Side-chain substitutions in a minibinder against a PadR family regulator

The target was a PadR family transcriptional regulator from Micrococcaceae, or possibly one domain of it.

Target sequence: MNPEKRWPSDWVRAALPVCILQAVATSGEAYGYQVIQVLKGSGFDGLSGGTIYPALNRLELDGLVSSEWREGEAGPGKKFYSLTDKGRQRLQESSSDWDAFTSIINKLLQSKKAH

Starting minibinder, 89 residues: SITMALMRANARAKKALMKKYEANMDELGYLHKRRRRVGGGRRGDEIDRQIKAVEARNLRVERQLEVLGDIEIVLKRRARREERRRRAQ

The predicted pose of the binder on its target:
């Protein structure tokens, strides 16, 4: 049984924009609940709508995602998110930058282990 | 402990705000459904005003959630420090 891992909150907040962009990209289109489920399935078990929905709104205000209200068969419509061209470009750049950044950190941490 | 009591109160406040956020999103979903069925003119303008009002209300809820998130970070750091002290005793 994996007890819920609690990463430092400031680490999670720093990574959250790129993780949300990837979750939206993976789905093609996603409403907020689906974004939360994708992130939980990837290992962010401690995230909630209270964190994700404000982050989605900020990404929309920054032009990285766009949204559309879609009609359901019954009940209210849902707000669906998709990446803009700017958002796709940002995700590509951030993914590359993350790889380079983490390679530096991993090399440093491996050097400390050798000691 | 006082820190753990504050963490529980923060969590309860976040849950209450999330219920409000979701209710506002449902209301927006119904307003947008109606908006699609109504063309321009006065009826469309009235629905657009209602959408704007609910959006403004929900933006305030989002800002409150952000504040509670900031408080949660402070409280989690205190709880970790207090746990370390207990384990060292």
């Amino acid at each position: 049984m994996n007890p819920e891992k609690r990463w430092p909150s400031d680490w999670v907040r720093a990574a959250l924009p790129v993780c949300i962009l990837q979750a939206v990209a993976t789905s093609g289109e996603a409403y907020g609940y689906q974004v939360i489920q994708v992130l939980k399935g990837s290992g962010f078990d401690g995230l909630s709508g209270g964190t994700i929905y404000p982050a989605l709104n900020r990404l929309e205000l920054d032009g990285l995602v766009s949204s559309e209200w879609r009609e359901g068969e019954a009940g209210p419509g849902k707000k669906f998110y998709s990446l803009t061209d700017k958002g796709r470009q940002r995700l590509q750049e951030s993914s590359s930058d993350w790889d380079a950044f983490t390679s530096i950190i991993n090399k440093l941490l491996q050097s400390k282990k050798a000691h | 402990s006082i820190t753990m009591a504050l963490m529980r109160a923060n969590a309860r406040a976040k849950k209450a705000l999330m219920k409000k956020y979701e209710a506002n999103m449902d209301e927006l979903g119904y307003l947008h459904k109606r908006r699609r069925r109504v063309g321009g003119g006065r009826r469309g303008d009235e629905i657009d005003r209602q959408i704007k009002a609910v959006e403004a209300r929900n933006l305030r809820v989002e800002r409150q959630l952000e504040v509670l998130g900031d408080i949660e970070i402070v409280l989690k750091r205190r709880a970790r420090r207090e746990e370390r002290r207990r384990r060292a005793q």

The site on the target included a stretch from Arg6 to Arg13, a helical surface from Gly49 to Arg58, and strand and loop residues from Trp69 to Tyr81. The binder's first helix lay against the strands and loop, its second reached the region around target Arg13, and both met the helical surface. All structures and binding effects described here were computed, not measured. Each substitution was made in the binder, on the running best, which was initially the starting design.

Candidate 1. Tyr30Pro was assessed, and the predicted verdict was a large loss. Tyr30, in the first helix, had rested against target Gly75 and Pro76, whereas the variant could not be placed reliably on the target. Proline removes the aromatic ring and cannot donate a backbone hydrogen bond, so it probably disturbed both the packing and the helix.

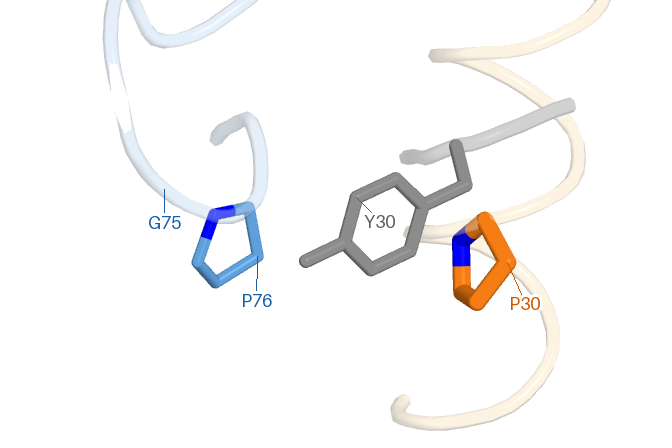
Tyr30Pro with target Gly75 and Pro76; in close-ups the old side chain is gray, the new one orange and the target's residues blue. Each close-up shows one of several predicted models, with close polar atoms joined by dashes; some don't hold up in repeat predictions, and the text doesn't count them.

Candidate 2. Next to the running best, the Asp70Gln variant was predicted to bind far worse. Asp70, in the second helix, had formed a salt bridge with target Arg13, and with glutamine no convincing complex emerged. An amide can hydrogen-bond but is neutral, which suggested that the negative charge mattered.

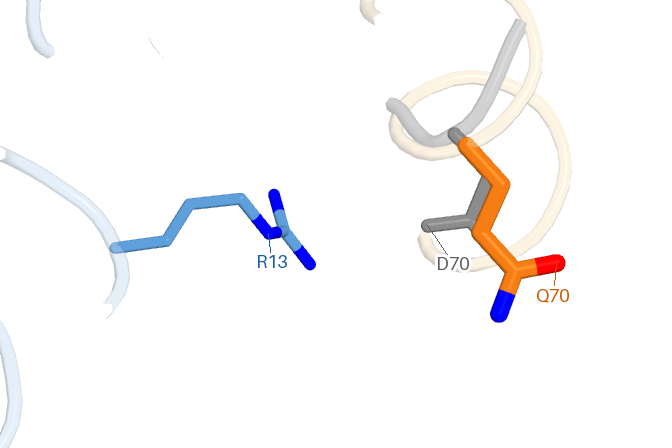
Asp70Gln with target Arg13.

Candidate 3. As a result of Gly29Glu, predicted affinity fell sharply. The backbone of Gly29, in the first helix, had hydrogen-bonded to that of target Gly77, but the variant's placement was uncertain. Such a close approach between backbones probably left no room for glutamate.

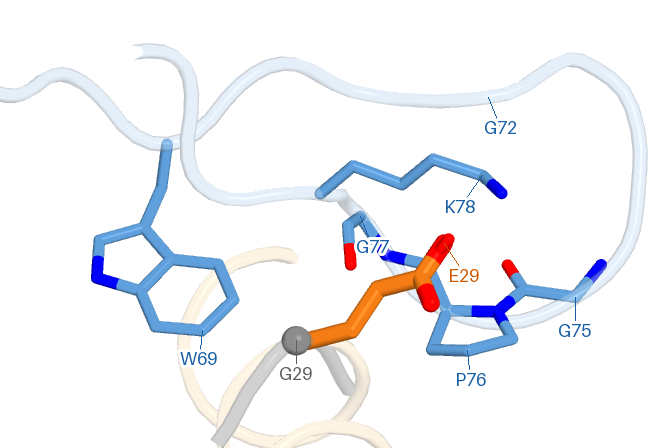
Gly29Glu laid onto the earlier design's pose, with target Trp69, Gly72 and Gly75 through Lys78.

Candidate 4. Had the binder taken on Tyr21Val, the expected result would have been a large loss of binding. Tyr21, in the first helix, had lain against target Tyr53, and valine gave no dependable binding arrangement. Its short, branched side chain probably could not replace the contact between the aromatic residues, and it also suits helices less well.

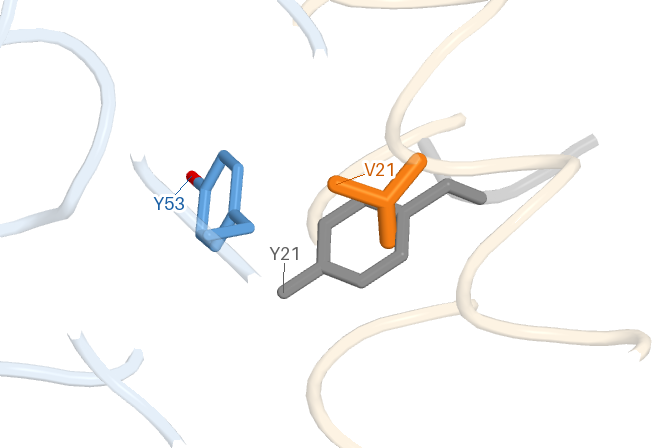
Tyr21Val with target Tyr53.

Candidate 5. For Tyr30Asn, the computed verdict was a loss. Asparagine still touched target Pro76 but no longer Gly75, and the backbone hydrogen bond from binder Gly29 to target Gly77 disappeared. Together with the proline result, this suggested that the tyrosine ring helped seat the first helix against the loop.

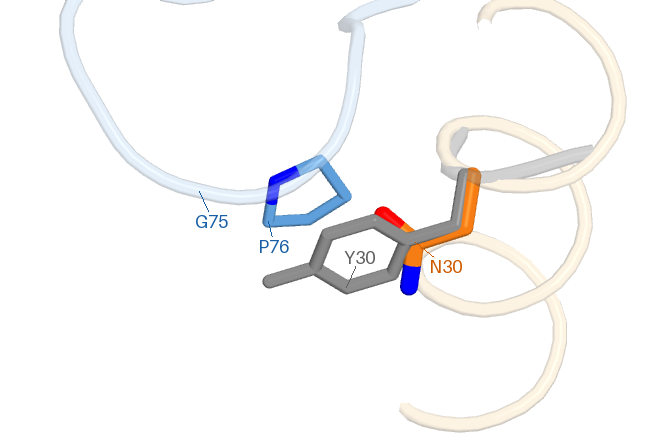
Tyr30Asn with target Gly75 and Pro76.

Candidate 6. Compared with the running best, the Arg35Lys variant was modelled as binding about equally well. Neither side chain made a lasting target contact from this first-helix position, and both are positively charged. Binder Ile73 lost contact with target Ser9 at no evident cost, and the starting design remained the running best.

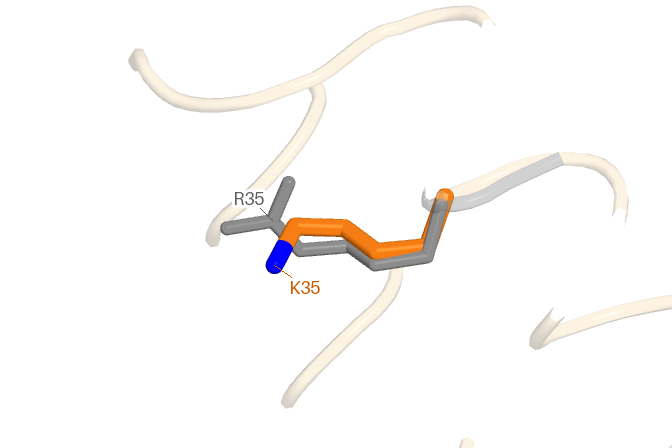
Arg35Lys, with no target residue near enough to be drawn.

Candidate 7. With Lys76Asp, predicted affinity rose greatly, and this variant became the running best. Lys76, in the second helix, had only grazed target Ser9. Aspartate settled against that serine, hydrogen-bonded to its backbone and formed a salt bridge with target Arg6. The charge reversal plausibly turned repulsion into attraction, while providing a good acceptor for a backbone NH. Hydrogen bonds also appeared between binder Lys14 and target Thr51, the binder's Gly69 backbone and target Arg13, and binder Arg80 and the target's Trp7 backbone.

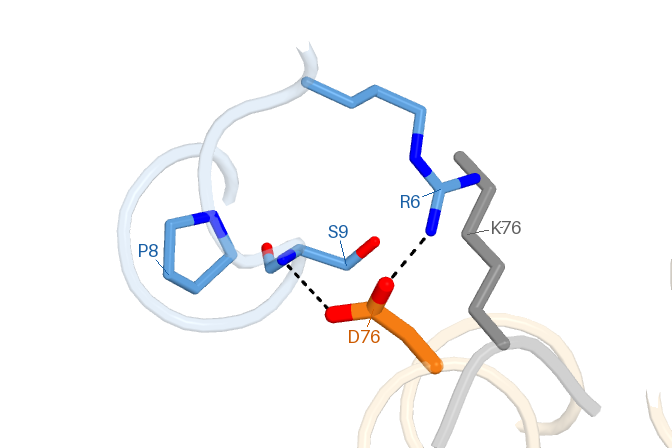
Lys76Asp with target Arg6, Pro8 and Ser9.

Candidate 8. When the binder took on Met18Val, the result was a predicted improvement, and the substitution was carried forward. Met18, in the first helix, had touched target Gly49, Gly50 and Tyr53, while valine reached only Gly49. Binder Lys14 lost its hydrogen bond to target Thr51, but binder Glu22 now lay against target Tyr53 and hydrogen-bonded to it. The smaller side chain may have made room for its neighbour one helical turn away.

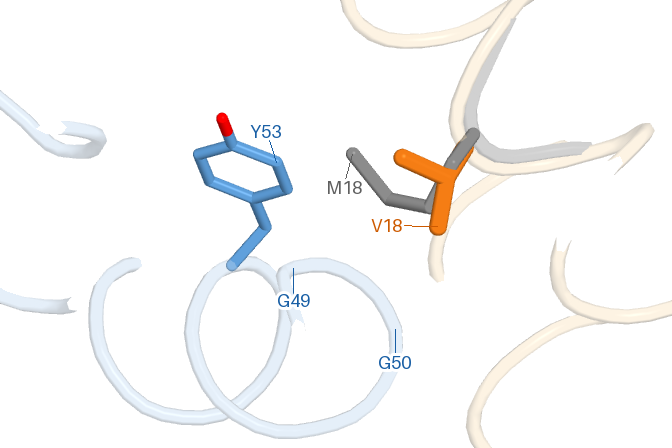
Met18Val with target Gly49, Gly50 and Tyr53.

Candidate 9. Lys33Arg drew a neutral verdict in the predictions and was not kept. Like lysine, arginine at this first-helix position leaned on target Glu71 and hydrogen-bonded to the backbone of target Gly75. It added a salt bridge with Glu71, but such pairs often contribute little where water competes for the charges.

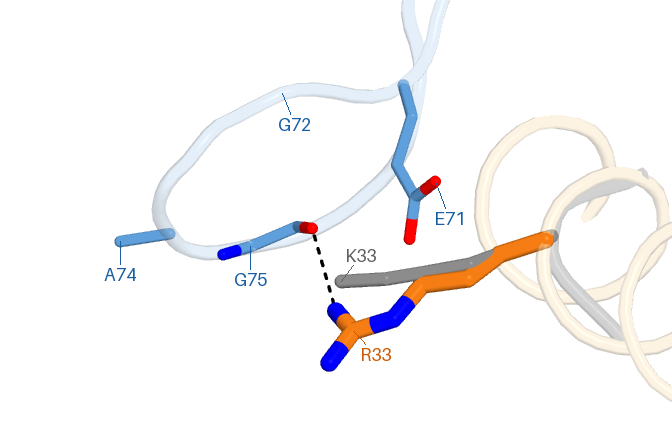
Lys33Arg with target Glu71, Gly72, Ala74 and Gly75.

Candidate 10. Next to the running best, the Glu22Met variant was predicted to bind worse. Methionine preserved the first helix's packing against target Tyr53 at this position but lost glutamate's hydrogen bond. That pointed to the polar interaction as the useful part, consistent with the explanation offered for Met18Val.

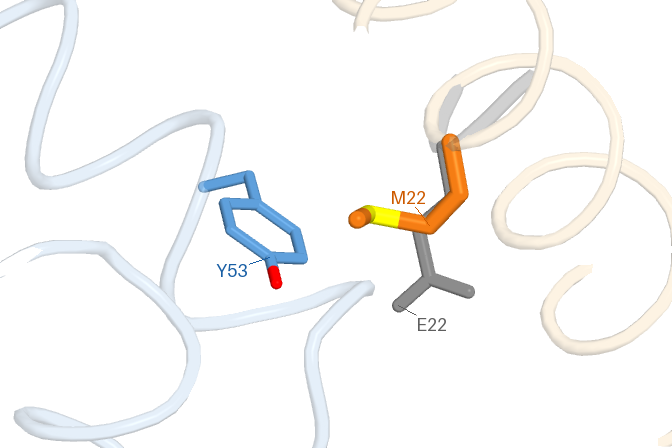
Glu22Met with target Tyr53.

Candidate 11. As a result of Asp70Glu, computed affinity was essentially neither gained nor lost, so aspartate stayed. The salt bridge with target Arg13 survived, although binder Gly69 lost its hydrogen bond to that arginine and binder Ile73 its contact with target Asp10. Set beside the glutamine variant, this implied that charge mattered more than length.

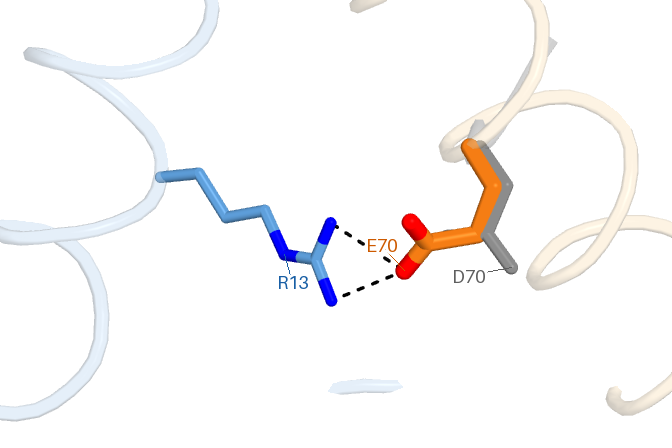
Asp70Glu with target Arg13.

Candidate 12. Had the binder adopted Arg36His, little change in binding would have been expected. Arg36, in the first helix, had hydrogen-bonded to the backbone of target Trp69, whereas histidine made no persistent contact. That bond apparently contributed little.

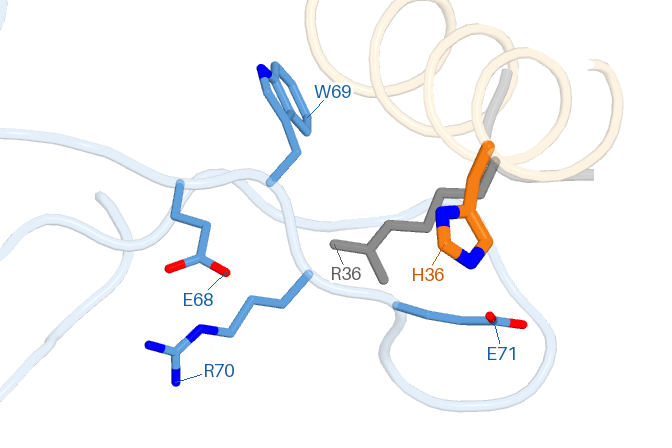
Arg36His with target Glu68, Trp69, Arg70 and Glu71.

Candidate 13. Glu72His was assessed, and the predicted verdict was neutral. Glu72, in the second helix, had scarcely reached target Ser9. Histidine hydrogen-bonded to that serine, and binder Asp76 gained a bond to it too. These bonds may only have replaced ones to water, and the running best stood.

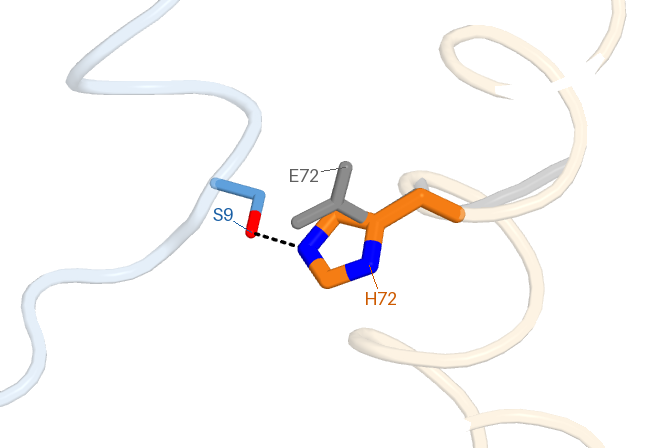
Glu72His with target Ser9.

Candidate 14. Against the running best, the Glu62Ile variant was predicted to bind better, and it took over that role. Glu62, in the second helix, had touched and hydrogen-bonded to target Asn57. Isoleucine gave up the bond but nestled against target Tyr53, Pro54 and Asn57, while binder Glu66 lost contact with that proline. A nonpolar side chain probably suited the tyrosine and proline rings better than a carboxylate did.

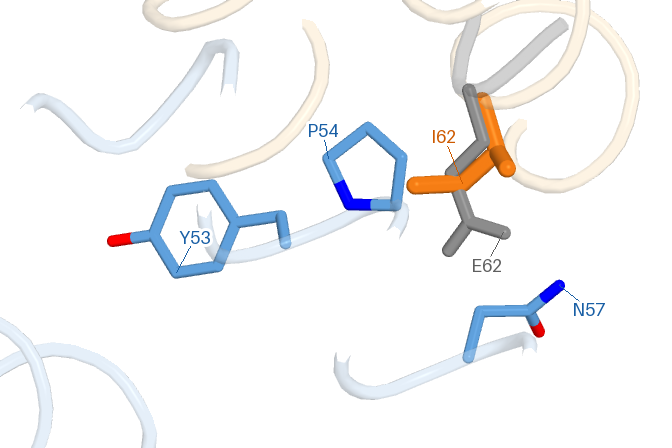
Glu62Ile with target Tyr53, Pro54 and Asn57.

Candidate 15. After Ile73Leu, modelled affinity stayed about the same, and isoleucine was retained. Both isomers reached from the second helix to target Ser9, Asp10 and Arg13, so the exact branching seemed unimportant.

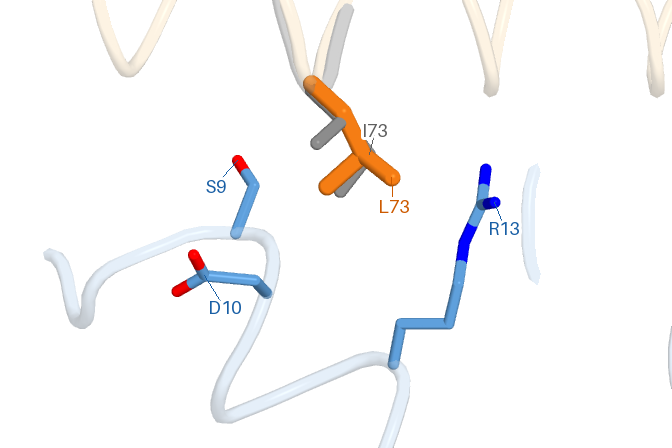
Ile73Leu with target Ser9, Asp10 and Arg13.

Candidate 16. Had the binder taken on Lys14Met, predicted binding would have been much the same. Either side chain lay against target Gly50 from the first helix, suggesting that this contact needed no charge. Binder Glu66 regained contact with target Pro54, while binder Ile73 lost contact with target Asp10.

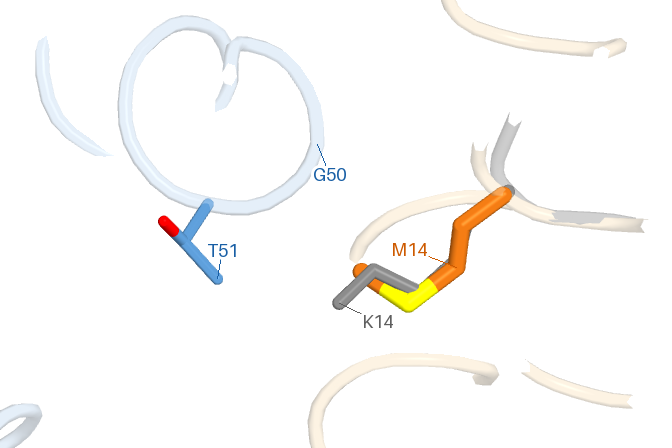
Lys14Met with target Gly50 and Thr51.

The best design overall was candidate 14, which combined Lys76Asp, Met18Val and Glu62Ile. Its interface was modelled with confidence, and it was predicted to bind far better than the start.

Final sequence: SITMALMRANARAKKALVKKYEANMDELGYLHKRRRRVGGGRRGDEIDRQIKAVEARNLRVIRQLEVLGDIEIVLDRRARREERRRRAQ

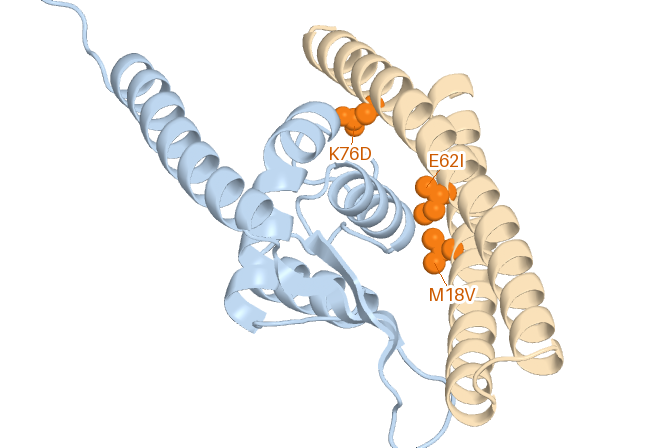
The whole final complex, with the target pale blue, the binder pale orange and the side chains that differ from the start as orange spheres.

On the binder's first helix, the predictions favored tyrosine at position 21 against target Tyr53, glycine at 29 for a close approach to target Gly77, and tyrosine at 30 against target Gly75 and Pro76. They also favored a compact valine at 18 beside a hydrogen-bonding glutamate at 22. Binder Met25, Leu28 and His32 covered target Trp69, but were never varied.

On the second helix, they favored a nonpolar isoleucine at 62 against target Tyr53 and Pro54, either acidic residue at 70 facing target Arg13, and aspartate at 76. That aspartate kept its bond to the target's Ser9 backbone in the final model, although its salt bridge with target Arg6 was no longer seen. Position 73 accepted isoleucine or leucine, and the substitutions tried at 14, 33, 35, 36 and 72 made little difference. The changes to avoid, by these predictions, were a bulky charged residue at 29, proline at 30, and loss of the ring at 21 or 30, the hydrogen bond at 22 or the negative charge at 70.